A tyrosine on a strand of the bacterial small ribosomal subunit protein bS16 offers a binder two things at once: an aromatic ring to lie against and a hydroxyl for hydrogen bonding. Around it, a proline-bearing loop, neighbouring strands and a helical surface make up the site addressed here by a 124-residue nanobody. Every structure and binding outcome that follows comes from computation, and none has been measured.

The target sequence is MVKIRLKRMGKKRKPFYHVVVADARTARDGKIIDKVGTYDPMTTPSTINIDLEKVTTWIKNGAKPTETAKKLIDIAEKAGK

The starting nanobody is QVQLQESGGGLVQPGGSLRLSCAASGRTSGYTYMGWFRQAPGKGREFVASIDEIVDAIDYTDSVKGRFTISRDNAKNTMYLQMNNLKPEDTATYYCARRRPRVGGSPSGREFHWGQGTQVTVSS

A model of the two together, with the target as the first chain:
């Protein structure tokens, strides 16, 4: 099962996230399959970048977003409309 | 629309404490950025503190670190700013704000929604 999740990057006091596609059976610090976006919670306001074309394709192919990733995807989809 | 109401401002001596509250009502969905800003006379509005609902990240401007604490109570849809060891330079009108996150170059949801402000005066 393939999932879309957040992977924390950056320093301890400066969180930054990649939104990634990974196999659910692989260790959480293992290889990612694809990077589909970023989330920076430390800008004013927070900044989302999501490649919706990639995300749509992965979801059609059976990828399941985590609840946090789904929030980011939903916000990004609504902003495009 | 989201509506914001601040309370808790007042007059306090240097070294004192105040706790500001910001109650949100109306349509709050998607407004995951929450912050406090302040404006002294003759100056622009400046960032004080923020909290993020998505990953619970907290940020402060340097001049308030260690003195101010931002928090939220999701059940009451309320954000707080605990202000300790207040200094005369903290004197300002304090505004709470909510906004949707910035999405790439998208313009949707880009305006801050502001409360009416609450006055904080730190004076002998």

Residues are numbered sequentially along each chain, without an antibody numbering scheme. At the outset, the binder's CDR2 covers the target's Y17, Y39 and P41, while its CDR3 pairs backbone to backbone with the target's S46 and I48. Each step makes one or more swaps in the best design so far, called the incumbent, and is judged against it.

For the D52N variant, the predicted affinity declines. The binder's D52, in CDR2, hydrogen-bonds to the target's Y39 and rests against both Y39 and P41. Asparagine has nearly the same shape but no charge, and the variant cannot be placed reliably on the target. A carboxylate may be the stronger acceptor for the tyrosine hydroxyl. The starting design stays.

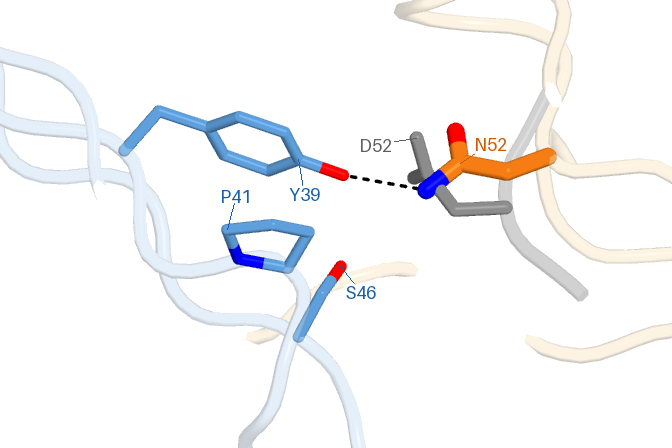
D52N beside the target's Y39, P41 and S46, with the old side chain gray, the new one orange and target residues blue. Dashes in these pictures mark polar contacts in a single prediction; some don't hold up in repeat predictions, and the text doesn't count them.

Relative to the incumbent, P101V/R102Y makes the nanobody a much poorer binder in the model. In CDR3, P101 lies against the target's S46 and I48, and the backbone of R102 hydrogen-bonds to theirs. No dependable pose emerges for the variant. The loop may lose the shape needed for this pairing, but neither swap can be blamed individually, and both are dropped.

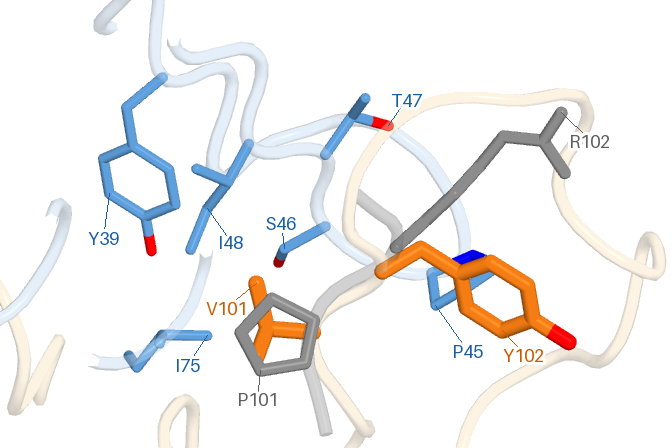
P101V/R102Y near the target's P45, S46, T47 and I48.

The binder bearing V55I is predicted to hold the target better than the incumbent. This CDR2 position touches the target's Y17, Y39 and P41 before and after the swap, and one more carbon plausibly fills the space among their rings more snugly. Elsewhere, the binder's S29 gains a hydrogen bond to the target's K78, E53 gains a backbone hydrogen bond to K71, and R110 meets P45. V55I is carried forward.

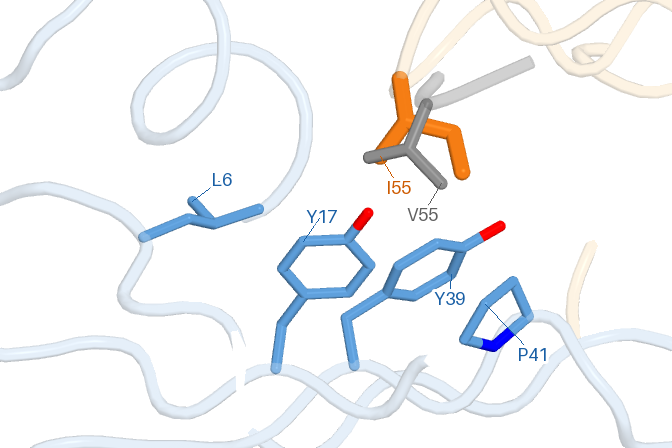
V55I among the target's Y17, Y39 and P41.

With R99Q, the computed affinity holds about steady. The binder's R99, in CDR3, leans on T44 and P45 of the target loop, whereas glutamine reaches only P45, and the S29 bond to the target's K78 also disappears. The positive charge thus seems dispensable, but removing it gains nothing, and R99 stays.

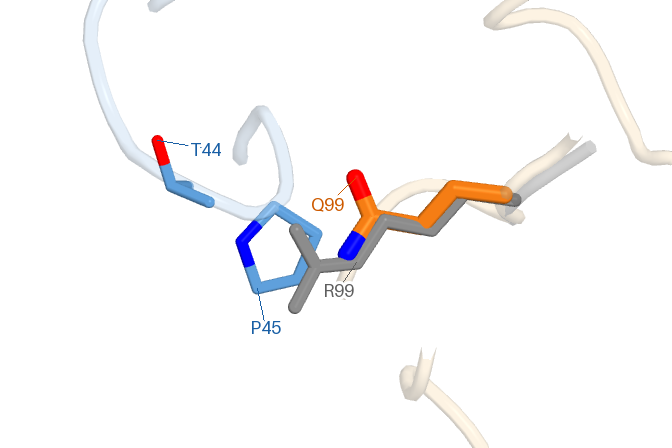
R99Q beside the target's T44 and P45.

D52N/I55K makes the nanobody a far weaker predicted binder. The incumbent uses these CDR2 positions to hydrogen-bond to the target's Y39 and to cover Y17, Y39 and P41, while the variant has no credible pose. D52N is already unfavorable alone, and lysine would bring a charge to a largely nonpolar patch, though this step cannot apportion the loss. Neither is kept.

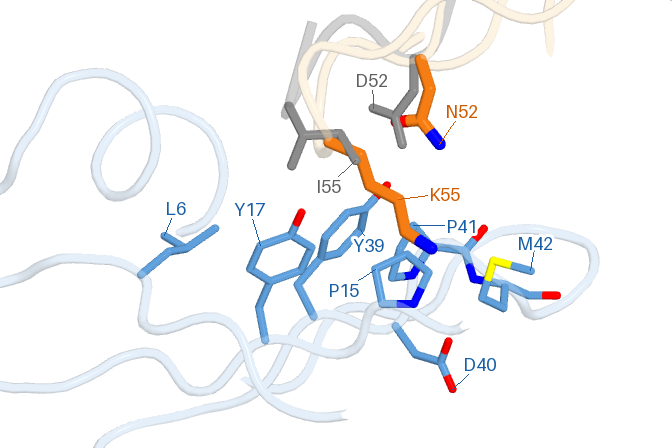
D52N/I55K laid onto the earlier design's pose, near the target's Y17, Y39 and P41.

The binder carrying I55V/G104S is expected to grip the target less well than the incumbent. V55 keeps the same three partners as isoleucine, and S104, in CDR3, retains the backbone bond to the target's I48 while adding contact with N49. The binder's Y33, A57 and D59 pick up the target's T44, P41 and M42, respectively, but the three contacts that arrived with V55I vanish. Undoing that earlier gain could account for the decline, so the effect of serine remains unknown. The pair is discarded.

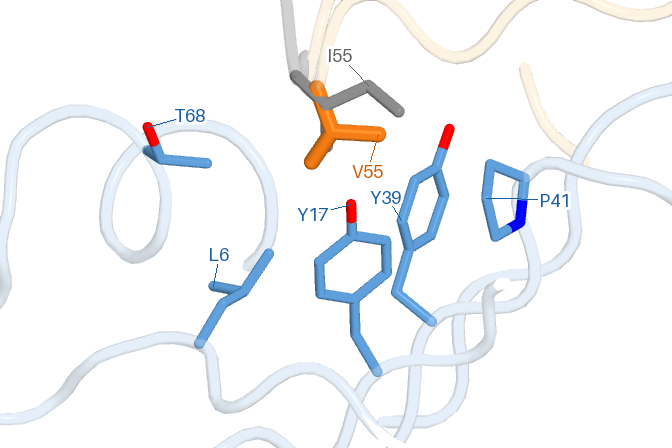
The I55V swap of this pair, with the target's Y17, Y39 and P41.

For P101A, the modelled affinity is essentially unchanged. The binder's proline touches the target's S46, I48 and I75; alanine keeps the first two, and the S29 bond to K78 is lost. The proline ring therefore appears unnecessary, which leaves the branched valine, the tyrosine or their combination as possible causes of the P101V/R102Y loss. P101 remains.

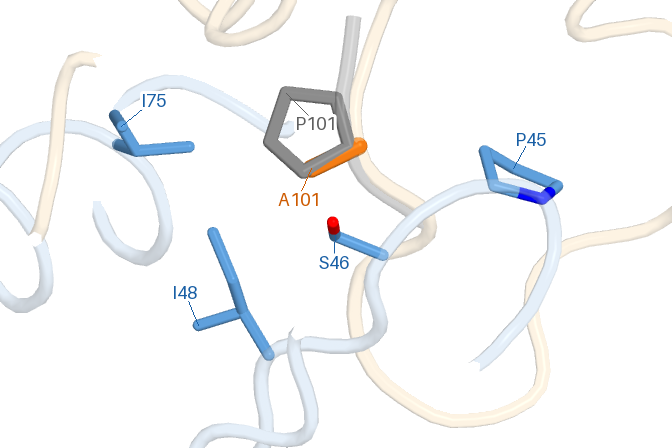
P101A beside the target's S46, I48 and I75.

Relative to the incumbent, G104V yields a better predicted binder. Glycine contributes only a backbone hydrogen bond to the target's I48. Valine preserves it and adds a side chain against N49. Serine also reaches N49, so contact alone may not be the whole explanation: a β-branched residue favors an extended backbone and could steady the strand pairing. G104V joins the incumbent.

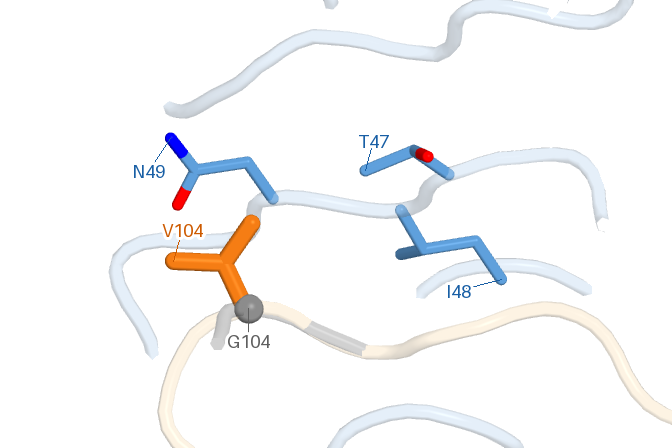
G104V alongside the target's T47, I48 and N49.

The binder with T32R/D52H is predicted to bind far worse than the incumbent. T32, in CDR1, only grazes the target's I75, whereas D52 supplies the hydrogen bond to Y39. The model finds no trustworthy placement for the variant. Losing the carboxylate is a likely contributor, but a long cation near the target's K71 could also interfere. Both swaps are set aside.

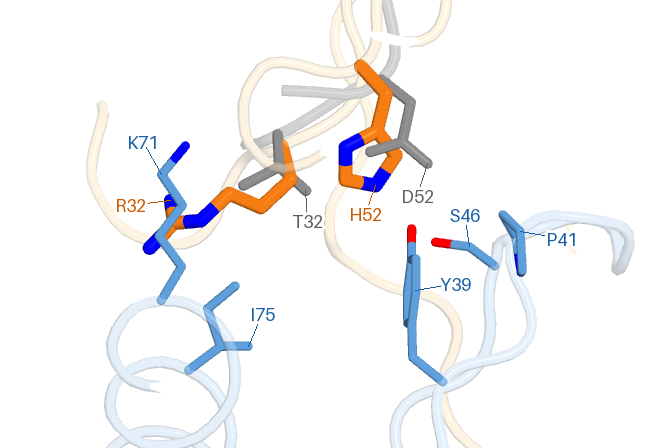
T32R/D52H laid onto the earlier design's pose, near the target's Y39, K71 and I75.

For the I55Y variant, the predicted affinity falls sharply. The binder's isoleucine nestles against the target's Y17, Y39 and P41, and with tyrosine no convincing complex forms. A site that rewards one extra carbon apparently cannot accommodate a rigid ring and its hydroxyl. I55 is retained.

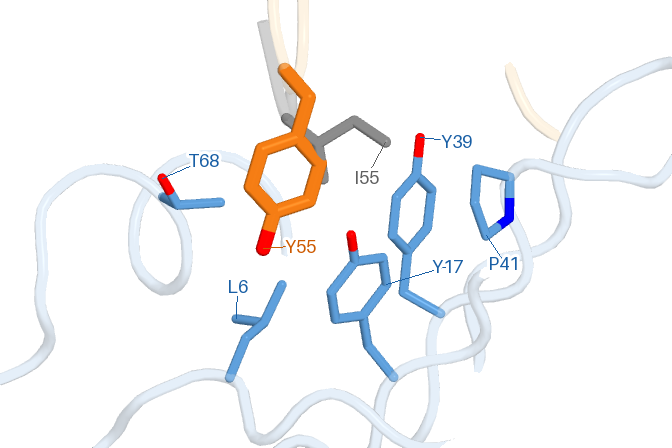
I55Y with the target's Y17, Y39 and P41.

D52S makes the nanobody a much poorer binder by computation. It adopts a different pose, in which S52 hydrogen-bonds to the target's E77 in place of Y39. Serine is shorter than aspartate and uncharged, and presumably cannot maintain the original link. Together with D52N, this suggests that polarity alone is insufficient here. D52 stays.

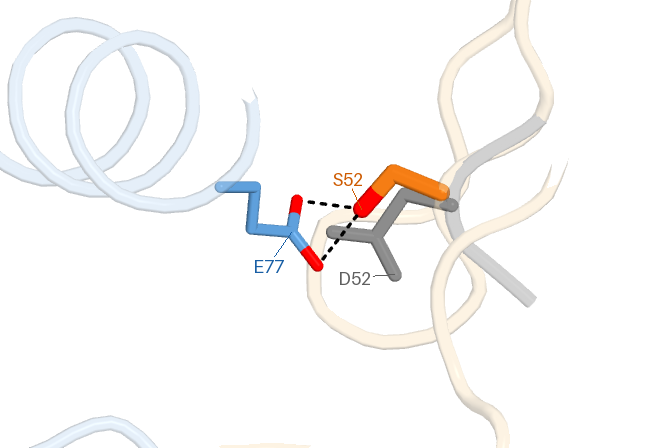
D52S and the target's E77, with the old binder laid onto the new pose.

The binder bearing V103D is expected to hold the target far less well than the incumbent. V103, in CDR3, sits against A76 and A79 on the target's helix, and aspartate keeps only A79. Alanine methyl groups offer a carboxylate nothing in exchange for the water it must shed, which probably explains the size of the loss. The swap is rejected.

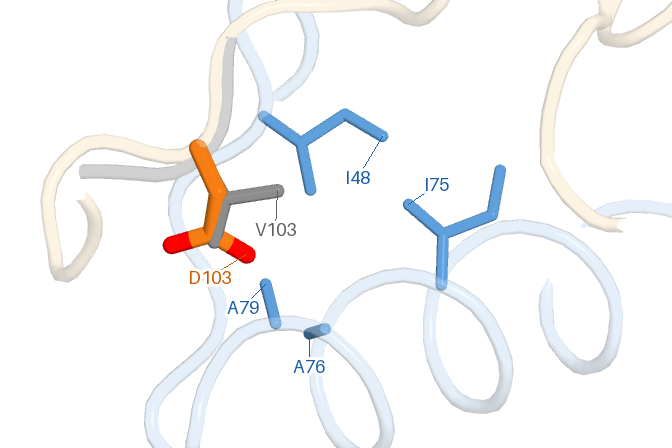
V103D beside the target's I48, A76 and A79.

With I55K alone, the modelled affinity drops steeply. Where the binder's isoleucine covers the target's Y17, Y39 and P41, lysine leaves the complex without a well-defined pose. Its long, charged side chain seems ill suited to this patch, and it evidently needs no help from D52N to do harm. The incumbent stands.

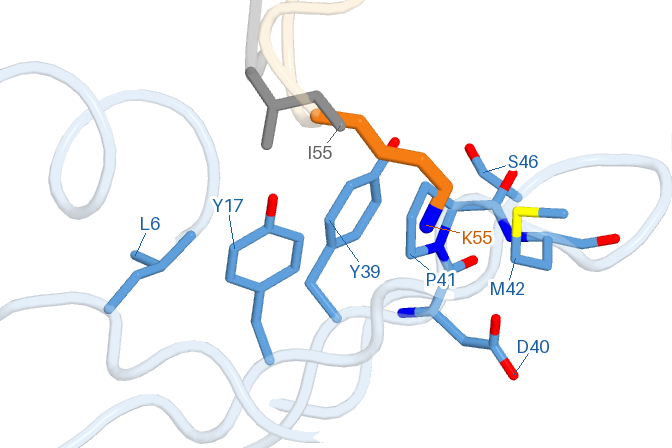
I55K laid onto the earlier design's pose, near the target's Y17, Y39 and P41.

Relative to the incumbent, D56L gives a roughly equivalent predicted binder. Both aspartate and leucine at this CDR2 position merely brush the target's K71. An acid near a lysine might suggest a useful salt bridge, but the position appears too peripheral for its chemistry to matter much. D56 is kept.

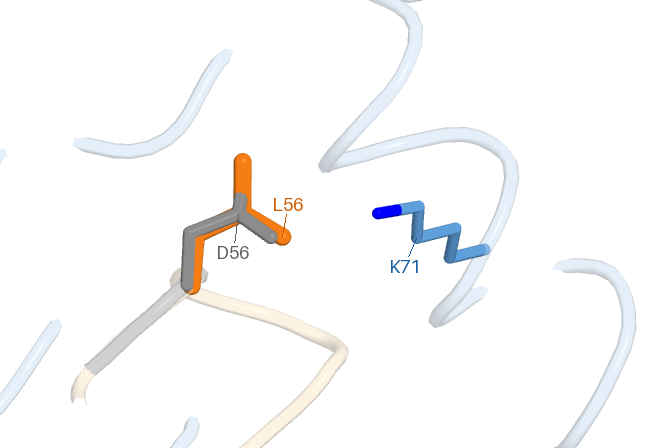
D56L near the target's K71.

The binder carrying G30L/R110T is computed to bind more tightly than the incumbent. G30, in CDR1, has no consistent partner, whereas leucine lies against I75 and K78 on the target's helix, where it can cover nonpolar side-chain surface. T110, in CDR3, maintains arginine's contact with P45. The binder's S108 gains a hydrogen bond to the backbone of the target's A79, while S29 lets go of K78, I54 of I75 and P101 of S46. The new leucine contacts are an attractive explanation, but neither swap is tested alone. Both are carried forward.

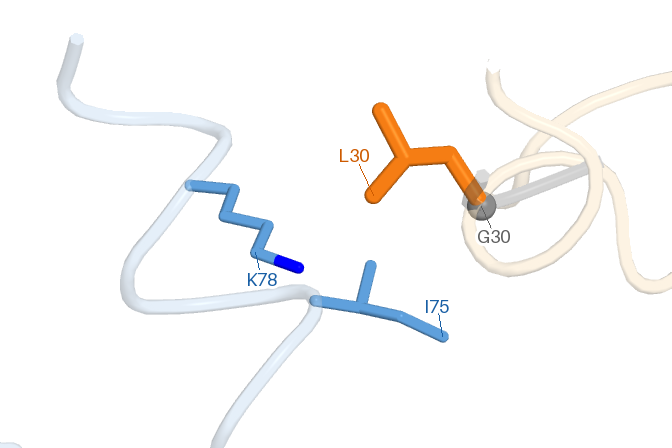
The G30L swap of this pair, with the target's I75 and K78.

For R99I, the predicted affinity declines. The binder's arginine rests on the target's P45, which isoleucine scarcely reaches, and D52 loses its packing against Y39. Since glutamine is tolerated here, the trouble probably lies in the shorter, branched, nonpolar side chain more than in the missing charge. R99 remains.

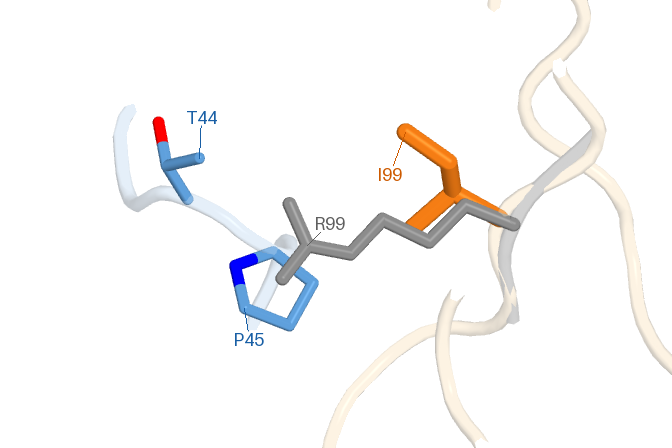
R99I beside the target's T44 and P45.

The best design overall is G30L/V55I/G104V/R110T, which has a confidently modelled interface and is predicted to bind far better than the start. Its sequence is QVQLQESGGGLVQPGGSLRLSCAASGRTSLYTYMGWFRQAPGKGREFVASIDEIIDAIDYTDSVKGRFTISRDNAKNTMYLQMNNLKPEDTATYYCARRRPRVVGSPSGTEFHWGQGTQVTVSS

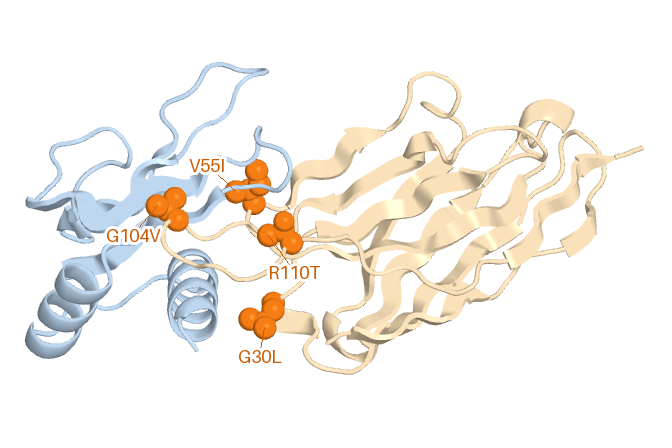
The final complex, with the target pale blue, the binder pale orange and the side chains that differ from the start as orange spheres.

Against this target, the predictions favor a binder anchored around Y39. Binder position 52 calls for aspartate to hydrogen-bond to that tyrosine, and position 55 for a medium-sized aliphatic side chain, with isoleucine the best tried, against Y17, Y39 and P41. The binder's I54 extends this contact to the target's L72. In CDR3, the favored arrangement pairs the backbones of residues 102 and 104 with the target's S46 and I48, with valine at 104 against N49 and a nonpolar residue at 103 against A76 and A79. Leucine at 30, covering the target's I75 and K78, is supported only jointly with threonine at 110.

There is some latitude at binder positions 56, 99 and 101, which accept leucine, glutamine and alanine, respectively. The predictions argue against replacing D52, placing lysine or tyrosine at 55, introducing an acid at 103 or isoleucine at 99, and combining valine at 101 with tyrosine at 102.